# A nanobody against Cadherin-6, change by change

The target was a cadherin domain of human Cadherin-6, a cell adhesion protein.

Target sequence: SKLAYILQIREDAQINTTIGSVTAQDPDAARNPVKYSVDRHTDMDRIFNIDSGNGSIFTSKLLDRETLLWHNITVIATEINNPKQSSRVPLYIKVLDVNDNAP

Starting nanobody, 115 residues: QVQLQESGGGLVQAGGSLRLSCAASGSDISLNLNTWYRQAPGKQREWVATMFPNGFIVYASSVEGRFTLSRDNAKNTVYLQMNSLKPEDTAVYYCNLEEGYREYWGQGTQVTVSS

Modelled complex:
């Protein structure tokens, strides 16, 4: 399986800004449709969201200018026809700092 | 209390190598995100590289192929091996540890690359 997804977003991004996408299906072999969700425990402030059907990642809140460099969230892909079968995909989102907060 | 201490900086001729170290205490580096930044005089801080808990590493394009990030979990220390150094690599290098929603910084170590 993939180690992780790495995405980027600007610190000043508006709400509903698309960041990128995740796919849990191997395009060569996948026959089992999946439903995507975010593990809420890894994004307790609910900053990010995912389209359950296509895996598109987008913002649902404004990013704080003093936000950490990386957000480490987990995406859950659950087989629609076999809900006990799911996978967890780490997603690291780099917040691009347009104004530097030096130590 | 989490503390980070950088070392290994110095003066080196272009084409040379240095290895920076970031020794951590009060937090386990293997469970957290470890980042190096650098800041040249009069410039904004620049991201250099990040190591994730699972061992995956990403590099800035300006250093990819020349710098190698690694760690020694027994010594709780992160290393930045810098090869083929150029004058534009001259900067104060800072290590950073991200633990949950908290961020910790070292004091920095000066790297100077002469032409």

Numbering runs sequentially along each chain, without an antibody scheme. All structures and binding outcomes here came from computation, and none was measured.

The site included the target's strand residues I6, W70, Y92 and K94 and loop residues L3, L68 and L69. The binder's L33, T50, F52, V58 and E98 gathered around W70, while its framework W47 rested on L69 and K94. Each variant changed the binder and was compared with the current lead, initially this starting design.

## 1. F56Y and E98F

In CDR2, F56 lay against the target's L3 and I6. In CDR3, E98 touched target L68 and W70 and hydrogen-bonded to W70's backbone. The variant came out behind in the prediction, with no reliable placement. Phenylalanine cannot make that hydrogen bond, a possible cause, though F56Y may have contributed.

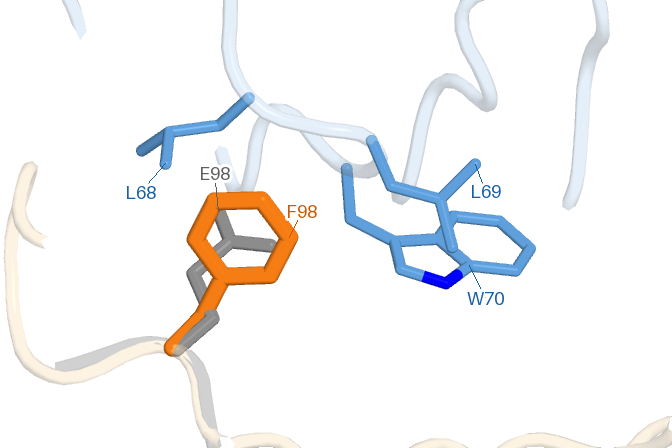
E98F, laid onto the earlier design's pose, near target L68, L69 and W70, with the old side chain gray, the new one orange and target residues blue. Dashes in these pictures mark polar contacts in a single prediction; a bond that most other predictions lack is treated as absent in the text.

## 2. V58E and Y101R

V58, in CDR2, rested on target W70, while Y101, in CDR3, grazed target M44, D45 and L68. Together the changes were predicted to be harmful. The model could not settle on a binding position, leaving no contacts to explain why.

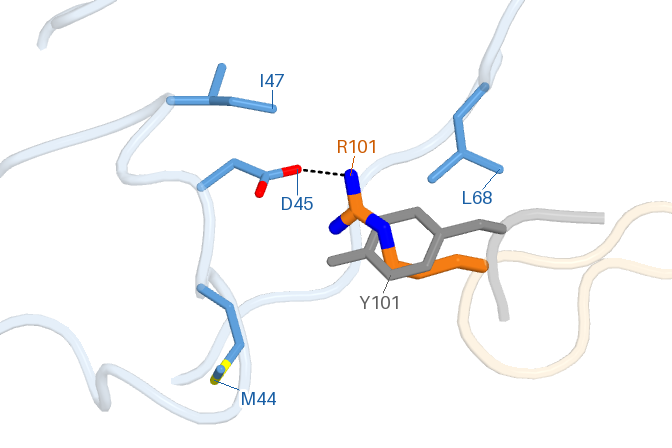
Y101R beside target M44, D45, I47 and L68.

## 3. F56Y, G100I and Y101F

F56 covered target L3 and I6. In CDR3, G100 only brushed target L68, as Y101 did M44, D45 and L68. The modelled interface deteriorated, and its geometry became uncertain. Replacing glycine may have restricted the loop, although F56Y had now appeared in two setbacks.

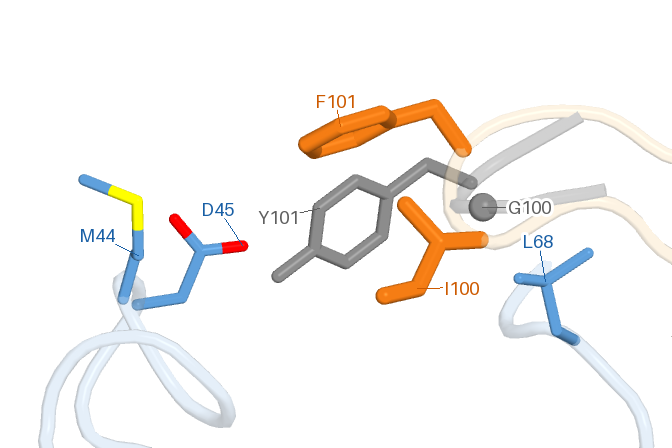
Y101F and G100I, laid onto the earlier design's pose, near target M44, D45 and L68.

## 4. F56L, Y101R and E103Q

Again F56 started on target L3 and I6, with Y101 skirting D45. E103, in CDR3, leaned on target L68. This variant came out ahead in the prediction and became the current lead.

L56 kept I6, R101 formed a salt bridge with D45, and Q103 hydrogen-bonded to the target's T67 backbone. Binder Q103, Y37 and W105 all gained contact with target L69. Charge pairing and better coverage of that leucine plausibly helped, but no change could be credited alone.

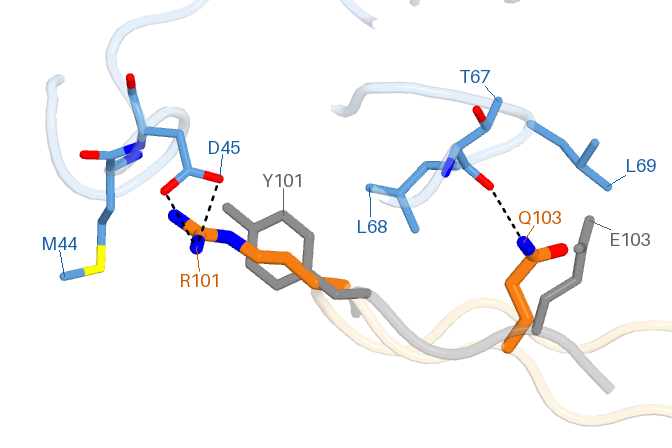
Y101R and E103Q among target M44, D45, T67, L68 and L69.

## 5. N96L and E98W

N96, in CDR3, hardly reached target L69, while E98 held the backbone of target W70. The prediction put this variant far behind, without a dependable pose. As with phenylalanine, a large ring at 98 probably sacrificed the hydrogen bond, though N96L's share was unknown.

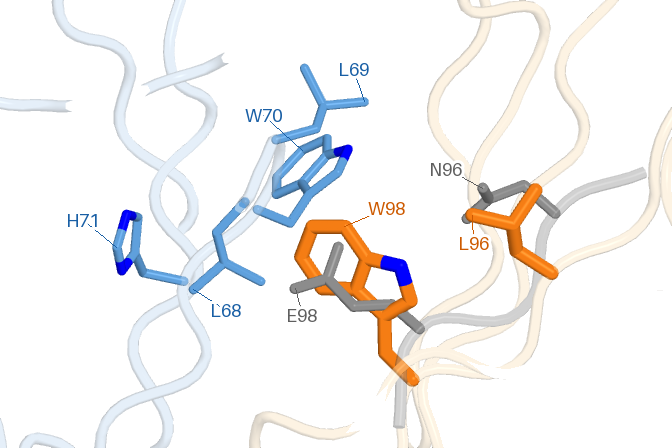
E98W and N96L near target L68, L69, W70 and H71.

## 6. P53K and Q103M

P53, in CDR2, sat against target Y92, and Q103 engaged the target's T67 backbone and L69. The pair was predicted to be harmful.

K53 found no lasting partner, and M103 touched T67 and L69 without the hydrogen bond. Binder L56 moved from target I6 to Y92, among other rearrangements. Proline may have been shaping the loop as well as packing.

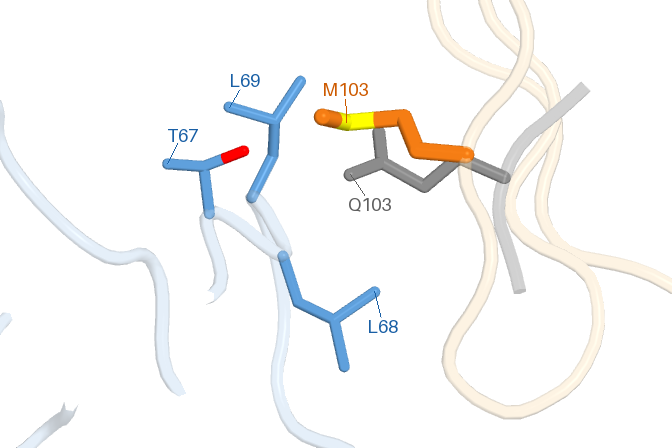
Q103M beside target T67, L68 and L69.

## 7. T50V and F52M

Within CDR2, T50 both touched and hydrogen-bonded to target W70, and F52 contacted target I6, W70 and Y92. The modelled interface deteriorated sharply, leaving no trustworthy pose. Valine lacks threonine's hydroxyl and methionine lacks a ring, so either loss could have mattered.

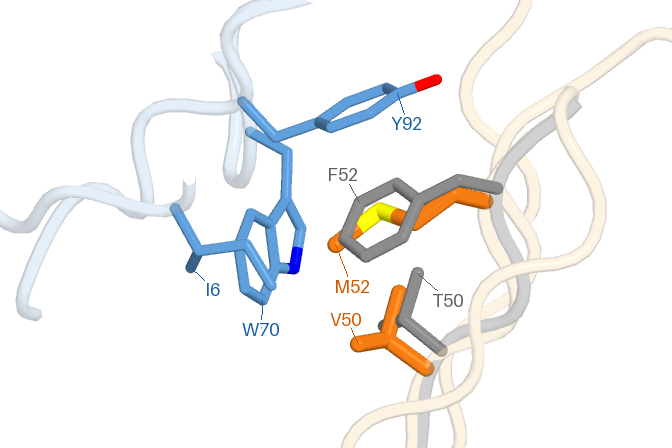
F52M and T50V by target I6, W70 and Y92.

## 8. N54E and E98Q

N54, in CDR2, only skimmed target L3, A4, P90 and Y92. E98 still bonded to the backbone of target W70. The modelled interface improved, and both changes entered the current lead.

E54 packed against all four neighbours and hydrogen-bonded to Y92, probably thanks to its longer reach. Q98 preserved the backbone bond without a charge. Binder L33 also picked up target Y92, while some contacts with N72 and L69 lapsed. The two changes' contributions were not separated.

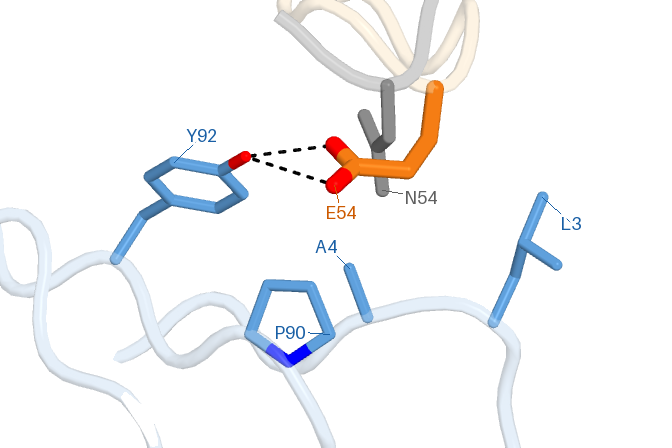
N54E among target L3, A4, P90 and Y92.

## 9. L33D

L33, in CDR1, nestled against the target's W70 and Y92 rings. This variant came out behind in the prediction. D33 hydrogen-bonded to target N72, but the pose shifted, and binder F52 and E54 lost target I6 and P90, respectively. One polar bond apparently could not replace hydrophobic packing.

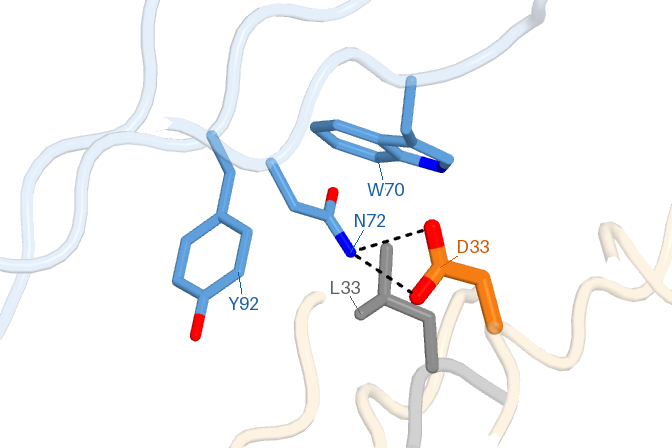
L33D near target W70, N72 and Y92.

## 10. T50F and F52M

T50 supplied a hydrogen bond to target W70, which F52 touched along with I6 and Y92. These changes were predicted to be very harmful, and no convincing placement emerged. Both variants altering T50 had removed its hydroxyl, but both also carried F52M, so the cause remained ambiguous.

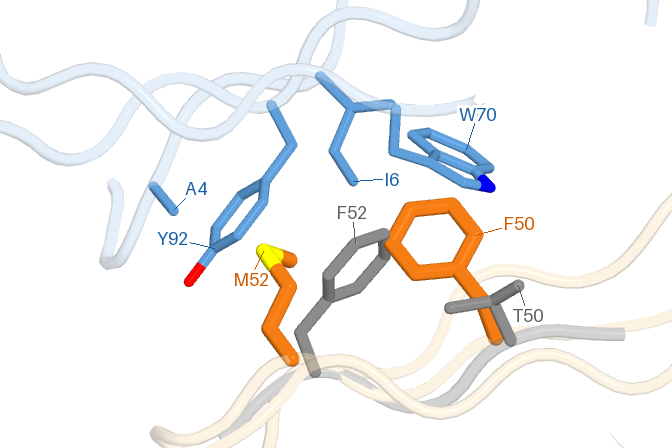
F52M and T50F near target A4, I6, W70 and Y92.

## 11. F52L and V58M

F52 spanned target I6, W70 and Y92, while V58 by now touched I6 and W70. The variant fell behind in the prediction. M58 retained both partners, but L52 lost W70, and binder E54 lost target P90. Leucine was probably too small to stand in for the ring.

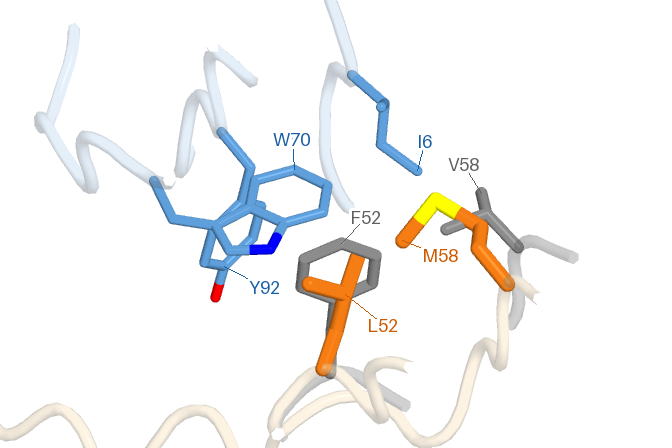
F52L and V58M against target I6, W70 and Y92.

## 12. R101L

In this comparison, R101 lay against target L68 without a steady salt bridge. The change was predicted to be harmless but no real gain, and was not kept. Leucine also packed on L68, suggesting that a hydrocarbon side chain could suffice here.

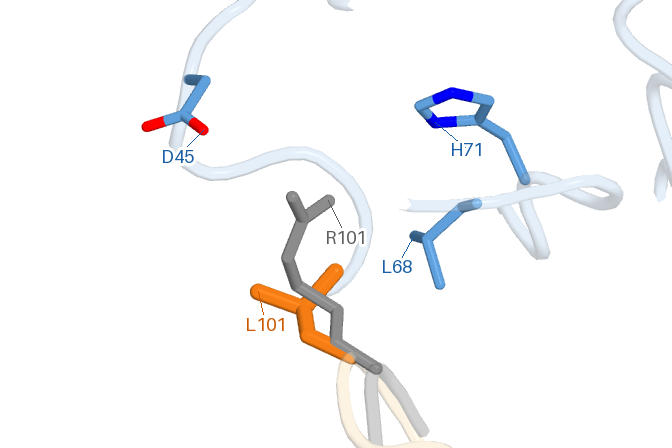
R101L near target D45, L68 and H71.

## 13. V58E

V58 contacted target I6 and W70. With this single change the modelled interface improved, giving a new current lead.

E58 kept only I6, and binder L33 regained target N72, which did not clearly explain the gain. The same change had accompanied a setback in variant 2, so its effect seemed to depend on the surrounding sequence.

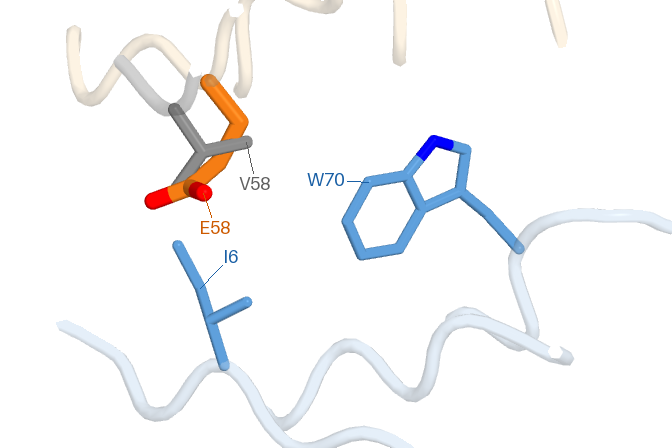
V58E beside target I6 and W70.

## 14. T35P, E54K and E58Q

T35, in CDR1, scarcely met target W70. E54 touched target A4, P90 and Y92, hydrogen-bonding to the last, and E58 lay on target I6. The variant came out far behind in the prediction.

P35 reached W70 and Q58 kept I6, but K54 held no stable contact. Losing the Y92 bond was a likely cost, and proline may also have strained the binder's backbone.

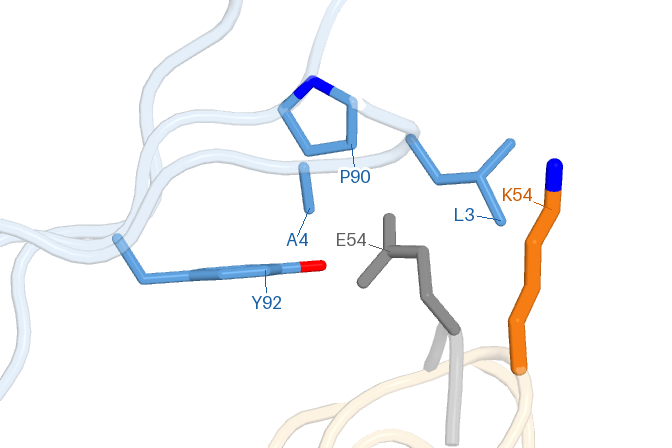
E54K near target L3, A4, P90 and Y92.

## 15. E54Q

E54 bonded to target Y92 and rested on A4 and P90. The modelled interface was essentially unchanged, and E54 stayed. Glutamine kept the bond while trading P90 for L3, so reach and hydrogen bonding appeared to matter more than charge.

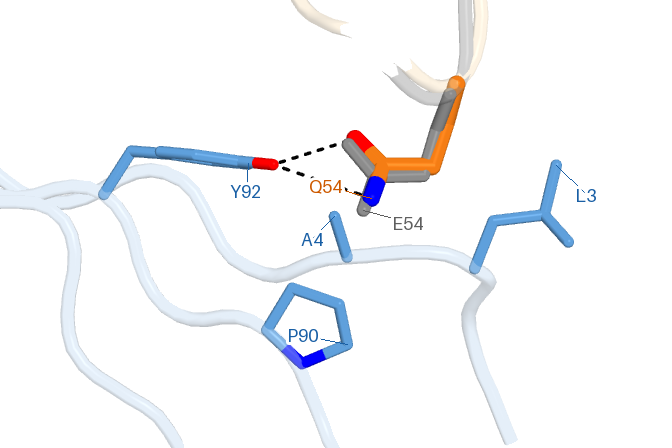
E54Q among target L3, A4, P90 and Y92.

## 16. R101G

Here R101 formed a salt bridge with target D45 and lay along L68. Removing its side chain was predicted to be harmful. G101 merely grazed L68, and a new hydrogen bond from binder Q44 to target N99 did not compensate. Since leucine had been tolerated earlier, lost packing was perhaps more important than lost charge.

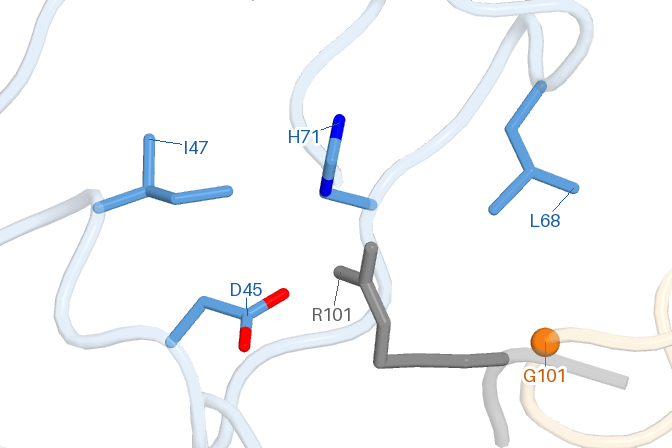
R101G near target D45, I47, L68 and H71.

## 17. T35I, L56K and Q103N

T35 was at the edge of target W70, L56 sat on target I6, and Q103 now rested on target L68. The modelled interface deteriorated greatly.

I35 reached target L69 and K56 still touched I6, but the shorter N103 nearly lost L68, and binder L33 left target N72. Charge beside hydrophobic I6, crowding at 35 or the shortened reach could each have been responsible.

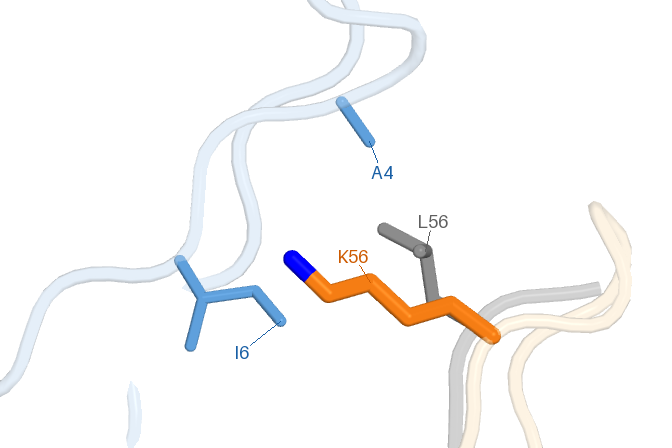
L56K beside target A4 and I6.

## What this target wants from a binder

The best design was variant 13, carrying N54E, F56L, V58E, E98Q, Y101R and E103Q. It came out far ahead of the start in the prediction, with a confidently modelled interface.

Final sequence: QVQLQESGGGLVQAGGSLRLSCAASGSDISLNLNTWYRQAPGKQREWVATMFPEGLIEYASSVEGRFTLSRDNAKNTVYLQMNSLKPEDTAVYYCNLQEGRRQYWGQGTQVTVSS

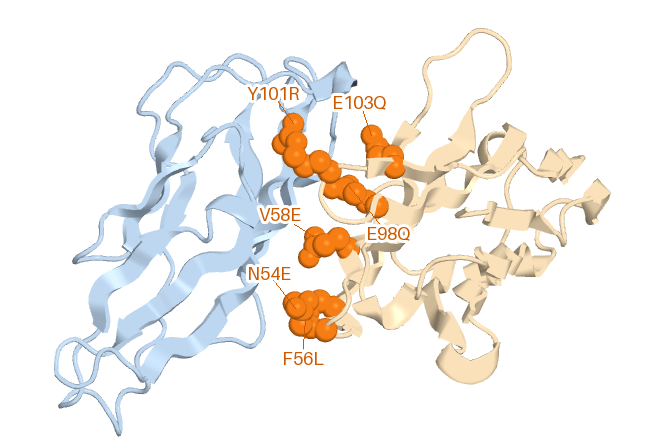
The whole final complex, with the target pale blue, the binder pale orange and side chains differing from the start as orange spheres.

The predictions favored a hydrophobic core around target W70, Y92 and I6, built from binder L33, aromatic F52, P53 and L56, with framework Y37 and W47 covering target L69. They also favored well-placed hydrogen bonds: T50 to target W70, glutamine at 98 to its backbone, and glutamate or glutamine at 54 to target Y92.

Along target L68, they favored side chains with some reach: arginine or leucine at binder position 101, with arginine also able to pair with target D45, and glutamine at 103. Glutamate at 58 was predicted to help in the later background.

The clearest things to avoid, by prediction, were aspartate at 33 and glycine at 101. Rings at 98, replacements for T50 or F52, proline or isoleucine at 35, and lysine at 53, 54 or 56 were also disfavored, though only ever tested alongside other changes.